# Interface mutations in a minibinder against a GFA family protein

The target is a GFA family protein from Verrucomicrobiaceae, possibly a single domain of it.

Target sequence: MELPITGGCICGAVRYECTAEPVLMLKCHCRDCQQVTGGPYVPAVIFPYQAFRVTQGEIRKHATENENGGHNLRGFCPECGSRLTGAEAPDQGIIGVVASSLDDPGIFQPRFEMYVEDAQPWDVMDPSTKKFPRRFPK

Starting binder sequence: NIEDLTEEEKEERRKAYAEFYKAIKEASDLDKEEAKKFAKAIIRHFFGDVYVELFNEAIEELMKQ

This is the structural model for those sequences.
């Protein structure tokens, strides 16, 4: 895979690059991911946090809290709304990039699908991925 | 919580968490400790802290091989 891996928003105001290879690629089907993207899932490419940098503009972030006391940081372009980042946990060293924001989104080859119990009936699942329904019983 | 899982359910989760570690190792040149760190971070984010214990068990078993 050629480095750096680059991307940005549709309007060009925000650009980023990743200077390391992805550590994991997955789809997240949770309802929040559906609502923020307008689609059936977020296509997430997980990078080491220290490898990700914004090279132009600024990402605006929105935080939501989940039932387990954690929170999810989701980044977007403040000018056009393009979804750019998620699963950002700097203290744990990870950040996710939304694959549709990549300059080459064809590198997205998911191995896992998360929260598939939330998946809508109009979504067509990839039979080759390993599926995780939701948080198992509390 | 973890205590409510059957042994079959725990084993399915251990196998799944080992798959996160293996996928990270296959996709990168990270050493074992870095790959464990990223797998734990992903498990914490998507499943919660309580399941990191099952990951630790899965990795201990994997490393015996």
């Amino acid at each position: 895979m050629e480095l750096p891996i680059t991307g940005g928003c549709i309007c060009g105001a925000v650009r980023y690059e990743c200077t390391a290879e992805p550590v994991l690629m997955l789809k997240c089907h949770c309802r929040d991911c559906q609502q923020v993207t307008g689609g059936p899932y977020v296509p997430a490419v997980i990078f080491p946090y220290q490898a990700f940098r914004v090279t132009q503009g600024e990402i605006r972030k929105h935080a939501t809290e989940n039932e387990n006391g954690g929170h999810n940081l989701r980044g977007f372009c403040p000018e056009c709304g393009s979804r750019l980042t998620g699963a950002e946990a700097p203290d744990q060293g990870i950040i996710g990039v939304v694959a549709s924001s990549l300059d080459d989104p064809g590198i997205f080859q998911p191995r896992f699908e998360m929260y598939v119990e939330d998946a809508q009936p109009w979504d067509v699942m990839d039979p080759s991925t390993k599926k995780f329904p939701r948080r198992f019983p509390k | 919580n973890i205590e409510d899982l059957t042994e079959e359910e725990k084993e399915e989760r251990r196998k799944a968490y080992a798959e996160f570690y293996k996928a990270i190792k296959e996709a990168s040149d990270l050493d074992k400790e870095e790959a464990k760190k990223f797998a734990k971070a992903i498990i914490r984010h998507f499943f919660g802290d309580v399941y990191v214990e099952l990951f630790n068990e899965a990795i201990e078993e994997l490393m015996k091989q």

All structures and effects below are computed rather than measured, each effect coming from a comparison of predicted interfaces.

## Trial 1: E12Y

E12Y gives a predicted gain over the starting design, the initial reference. Glu12, in the binder's first helix, has no stable partner, whereas Tyr12 hydrogen-bonds to the backbone of target Lys131. The longer reach of its hydroxyl may supply the benefit. The mutant becomes the reference.

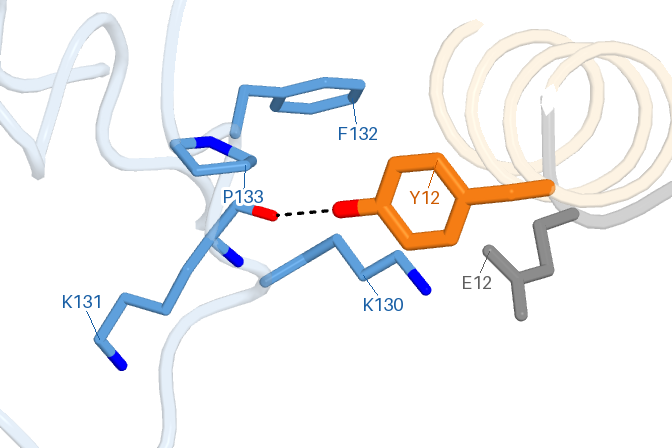
E12Y, with the old side chain in gray, the new one in orange, and target Lys130, Lys131, Phe132 and Pro133 in blue. In every panel, a dashed line is a polar contact in that particular model; only those that persist from model to model count as bonds in the text.

## Trial 2: I24N

I24N produces a large predicted loss and is discarded. Ile24 in helix 1 rests against target Val23, while Asn24 only grazes Val23 and Leu24. The salt bridge from binder Glu26 to target Arg111 also disappears. A polar amide probably suits this hydrophobic patch poorly.

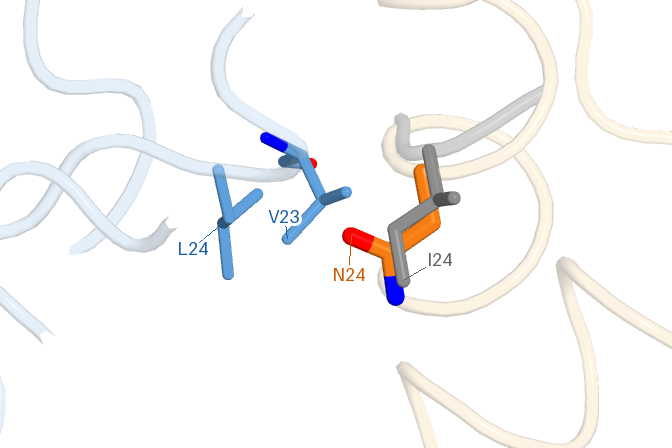
I24N beside target Val23 and Leu24.

## Trial 3: F38V

A predicted loss follows from F38V, so Phe38 stays. From helix 2, its ring spans target Val23, Pro48 and Ile94, of which valine reaches only Val23. Both side chains are hydrophobic, suggesting that size and shape matter here.

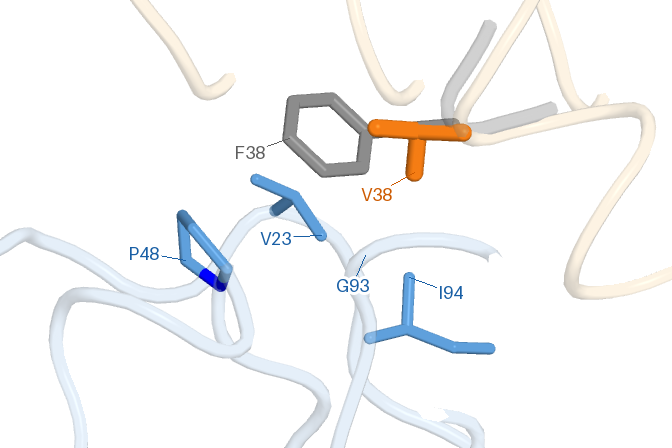
F38V with target Val23, Pro48, Gly93 and Ile94.

## Trial 4: A41F

A41F is rejected with a large predicted loss. Ala41 in helix 2 sits against target Gln92 and Ile94, where a ring may lack room. The mutant cannot be placed reliably on the target, so crowding remains an inference.

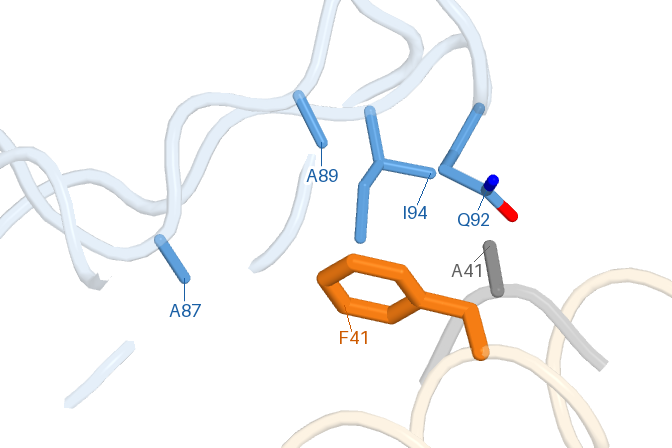
A41F with target Ala87, Ala89, Gln92 and Ile94.

## Trial 5: E19N

With E19N the predicted loss is large, and the reference stands. Glu19 in helix 1 lies against target Phe112, a contact the shorter asparagine might not sustain. The mutant's binding position is too uncertain for its contacts to explain the result.

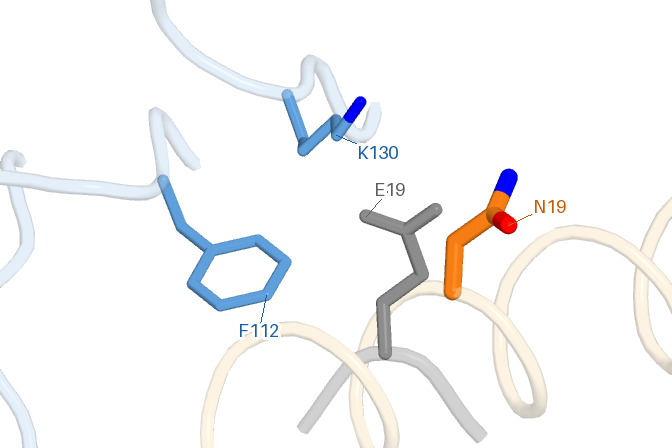
E19N near target Phe112 and Lys130.

## Trial 6: R13L

R13L brings a predicted gain and is carried forward. Arg13 in helix 1 contacts target Phe136, and Leu13 engages both Phe136 and Phe132. A compact nonpolar side chain plausibly fits these rings better than a charged one. Elsewhere, binder Leu5 meets target Pro137, binder Ile42 meets target Ile46, and binder Glu9 forms a salt bridge with target Arg134.

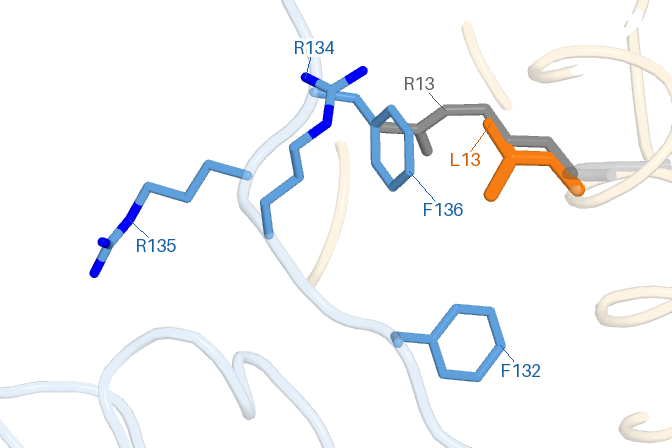
R13L with target Phe132, Arg134, Arg135 and Phe136.

## Trial 7: A41W

A41W leads to a large predicted loss and is dropped. Tryptophan keeps alanine's contacts with target Gln92 and Ile94 and adds Ala87. Binder Phe46 gains packing against target Tyr115, but binder Ile42 leaves target Ile46. Together with A41F, this suggests that bulk at position 41 disturbs the seating of helix 2, even when it adds contacts.

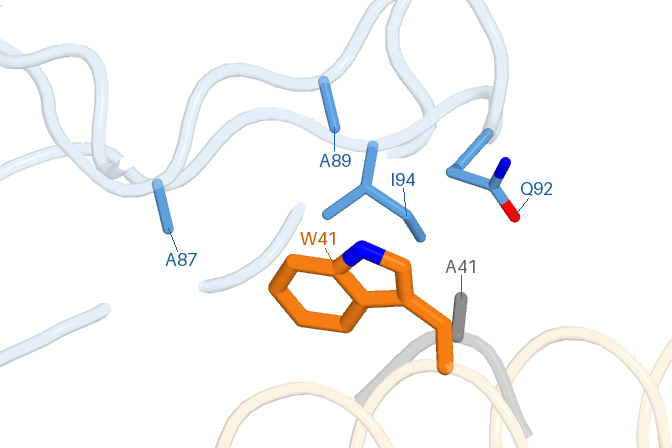
A41W among target Ala87, Ala89, Gln92 and Ile94.

## Trial 8: S28T/D31S/H45V/Y51P

Together, S28T/D31S/H45V/Y51P yield a predicted gain, and all four enter the reference. In helix 2, Val45 retains histidine's contact with target Ala87 and adds Ile94. In the binder's loops, Thr28 newly brushes target Pro22 and Val23, and position 31 remains without a partner. Pro51 gives up tyrosine's contact with target Phe136 and its hydrogen bond to the Pro137 backbone.

The binder also shifts. Its Tyr12 reaches target Phe132 and hydrogen-bonds to the Arg134 backbone, while its Glu9 trades the salt bridge for contact with target Phe136. Binder Asn1 and Leu5 release target Lys138 and Pro137, respectively. Better nonpolar packing at position 45 may contribute, but no mutation can be credited alone.

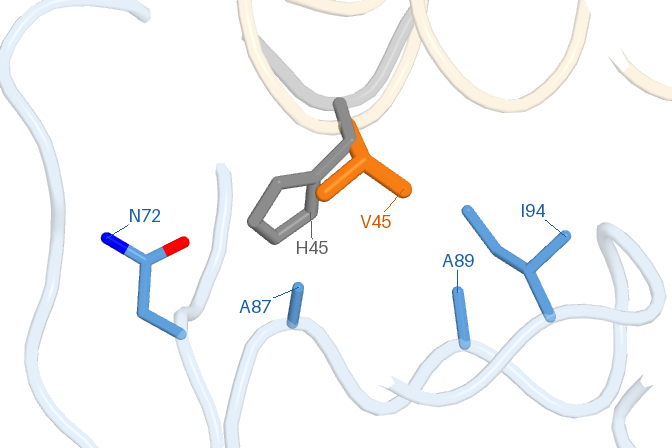
H45V with target Asn72, Ala87, Ala89 and Ile94.

## Trial 9: K40Q

K40Q leaves predicted binding essentially unchanged and is not adopted. Neither lysine nor glutamine at this helix 2 position engages the target consistently, which fits the neutral result.

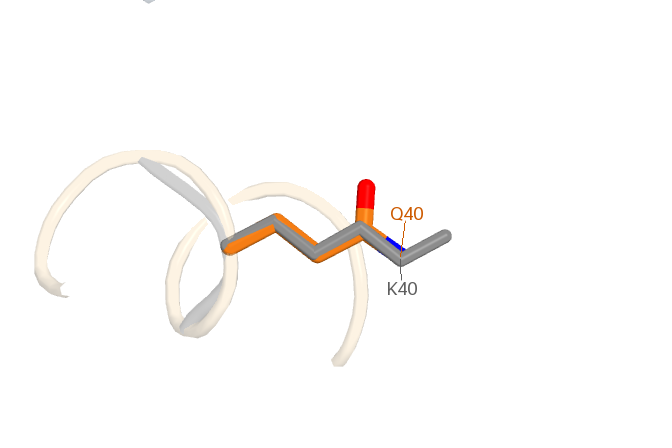
K40Q, with no target residue near enough to be shown.

## Trial 10: L5F/F38N/R44P/F47I

The combination L5F/F38N/R44P/F47I incurs a large predicted loss and is set aside. Phe5, in the binder's opening loop, contacts target Phe136 as leucine does. In helix 2, Asn38 keeps target Val23 but loses Pro48 and Ile94, and Pro44 loses arginine's contact with target Gln92. Binder Ile47 still touches target Met114 and Arg135, but the Phe132 contact and the backbone hydrogen bond to Arg135 are gone.

New contacts from binder Tyr12 and Ile42 do not compensate. Removing two interface rings and putting proline in a helix are plausible causes that this trial cannot separate.

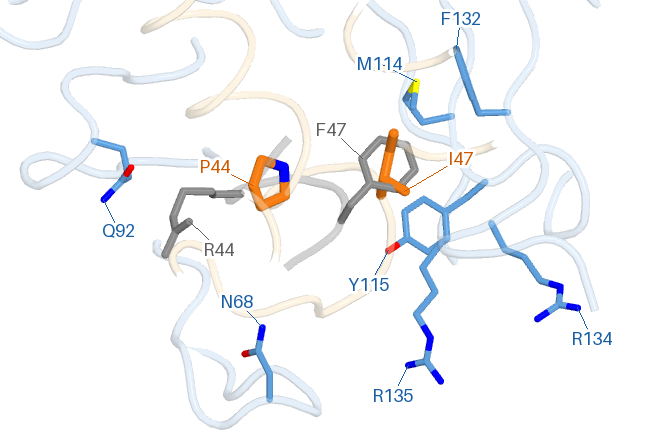
F47I and R44P with target residues including Gln92, Met114, Phe132 and Arg135.

## Trial 11: E8L/A16D/I24V/F38I

For E8L/A16D/I24V/F38I, the result is a large predicted loss, leaving the reference intact. In helix 1, Leu8 loses glutamate's contact with target Pro137, and Asp16 exchanges alanine's contact with target Phe132 for a salt bridge to Arg134. Position 24 moves from skimming target Val23 and Leu24 to resting on Phe112. In helix 2, Ile38 retains only target Val23.

The binder shifts, and despite new contacts from its Ala27 and Phe47, its Tyr12 detaches from target Phe132, Arg134 and Arg135. The reduced coverage at position 38 resembles F38V and probably contributes, although the individual effects are unresolved.

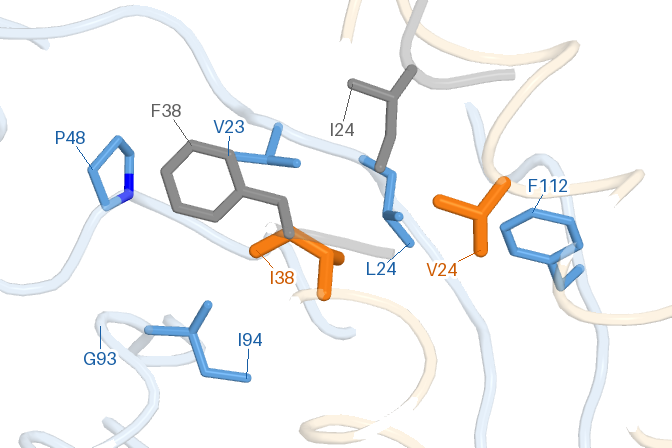
F38I and I24V with target residues including Val23, Leu24, Pro48, Ile94 and Phe112.

## Trial 12: F38Y

F38Y shows neither a clear predicted gain nor a loss, and phenylalanine is retained. Tyrosine covers the same target residues, Val23, Pro48 and Ile94, supporting the idea that an aromatic ring provides the necessary reach.

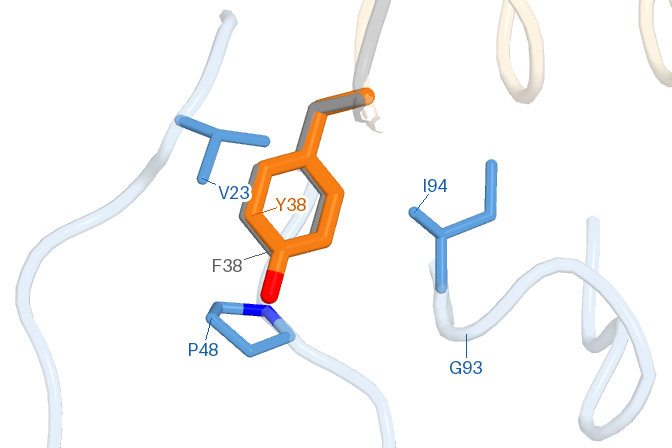
F38Y against target Val23, Pro48, Gly93 and Ile94.

## Trial 13: L54I

After L54I, predicted binding is about level, so the reference is kept. This helix 3 position makes no lasting target contact with either side chain.

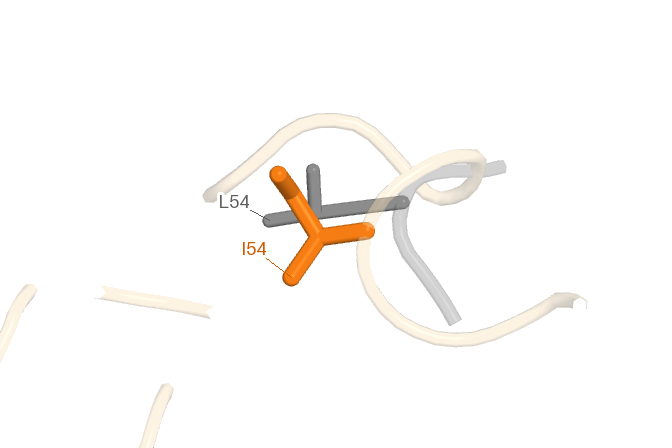
L54I, with no target residue within drawing distance.

## Trial 14: I24V

On its own, I24V delivers a predicted gain and joins the reference. Isoleucine lightly touches target Val23 and Leu24, and valine only Val23, so local contacts do not explain the improvement. Farther away, binder Leu5 and Glu9 move from target Phe136 to Pro137, Leu5 also reaches target Lys138, and binder Tyr12 leaves target Phe132.

A smaller side chain that, unlike asparagine, stays nonpolar may let helix 1 settle differently. The loss in trial 11 therefore probably arises from the other mutations or from their combination with this one.

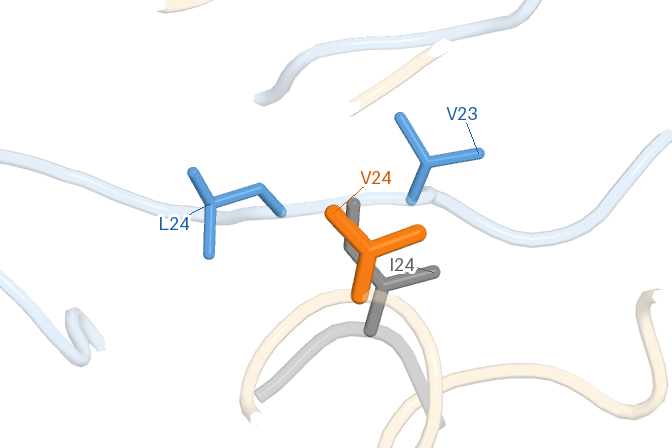
I24V beside target Val23 and Leu24.

## Trial 15: A23F

A large predicted loss accompanies A23F, which is not kept. Ala23 in helix 1 contacts target Phe112, and phenylalanine adds Leu24, Arg111 and Lys130. Binder Glu19 gains a salt bridge to target Lys130, and binder Phe38 reaches target Leu24. However, binder Phe20 loses that same leucine, and binder Leu5 leaves target Pro137 and Lys138. The new ring may be wedging apart more useful packing.

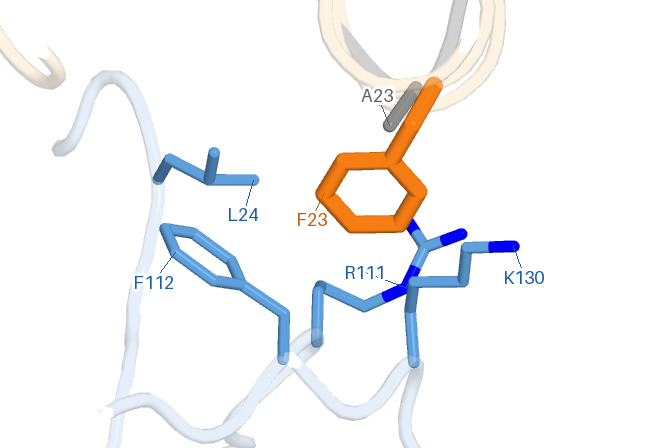
A23F, with the old binder overlaid on the new pose, near target Leu24, Arg111, Phe112 and Lys130.

## Trial 16: L13M/E19L/A41I/I42T

L13M/E19L/A41I/I42T results in a large predicted loss, and none is adopted. In helix 1, Met13 keeps target Phe136 but loses Pro137, while Leu19 firms up glutamate's marginal contacts with target Phe112 and Lys130. In helix 2, Ile41 has the same partners as alanine, and Thr42 keeps target Leu24 but loses Ile46. Binder Tyr17 and Phe47 also part from target Phe136 and Tyr115, respectively. Added bulk at 41 and a smaller, more polar residue at 42 are reasonable suspects, though neither is isolated.

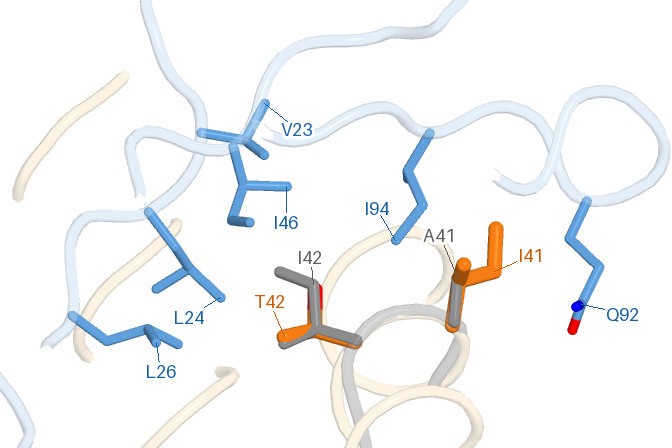
I42T and A41I with target residues including Leu24, Ile46, Gln92 and Ile94.

## Trial 17: A27I

A27I makes no appreciable predicted difference, and alanine remains. Ala27 in helix 1 only skims target Glu21, Pro22 and Val23, whereas isoleucine lies against target Leu24 and Arg111. Binder Phe46 also gains target Met114. The contacts do not reveal why this extra packing brings no benefit.

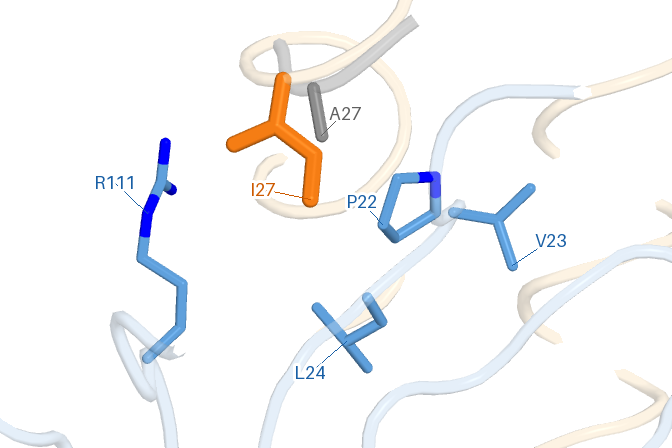
A27I with target Pro22, Val23, Leu24 and Arg111.

## Trial 18: F38Y

Repeated on the reference that now carries Val24, F38Y registers a predicted loss and is rejected. Both rings again contact target Val23, Pro48 and Ile94, and binder Phe46 gains target Met114. The hydroxyl may carry a cost beside this nonpolar patch, but the contacts do not explain why the same mutation is neutral in trial 12.

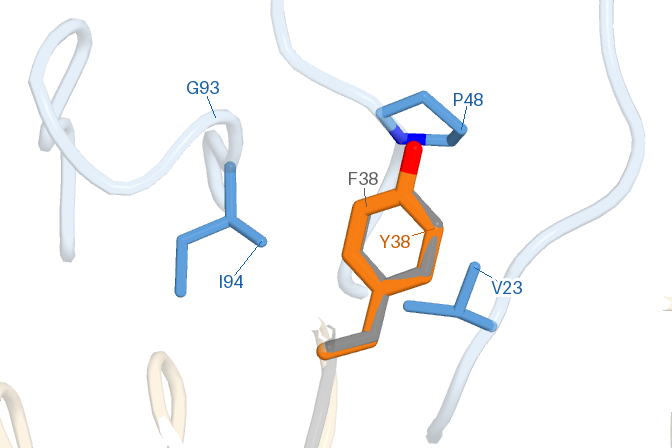
F38Y near target Val23, Pro48, Gly93 and Ile94.

## The design carrying E12Y/R13L/I24V/S28T/D31S/H45V/Y51P

The best design is the reference established in trial 14. It shows a large predicted gain over the start, and its interface is modelled with confidence.

Final binder sequence: NIEDLTEEEKEYLRKAYAEFYKAVKEATDLSKEEAKKFAKAIIRVFFGDVPVELFNEAIEELMKQ

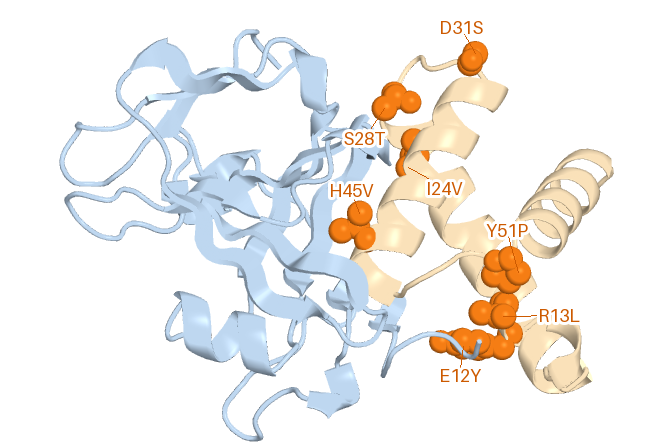
The final complex, with the target in pale blue, the binder in pale orange and side chains that differ from the start as orange spheres.

## What the predictions favor

The predictions favor a largely hydrophobic face built from two helices. On helix 1, binder Tyr12 and Leu13 lie against target Phe136 and Pro137, and each is preferred to the charged residue it replaces. Binder Phe20 bridges target Leu24, Phe112, Met114 and Phe132, and binder Glu26 pairs with target Arg111, although neither is tested by mutation. Position 24 does best with a modest nonpolar side chain, valine.

On helix 2, position 38 favors an aromatic ring, most reliably phenylalanine, across target Val23, Pro48 and Ile94. Binder Ile42 covers target Leu24 and Ile46, and binder Val45 covers target Ala87 and Ile94. The binder's Phe46 and Phe47 extend this surface toward target Leu26, Met114 and Phe132. Support for these four residues comes only from modelled contacts or combined mutations.

Binder positions 23 and 41 are best left as alanine, since large rings there bring large predicted losses even when they add contacts. The predictions also disfavor asparagine at 19 or 24 and a smaller side chain at 38, while conservative changes at 40 and 54, outside the interface, offer no clear benefit.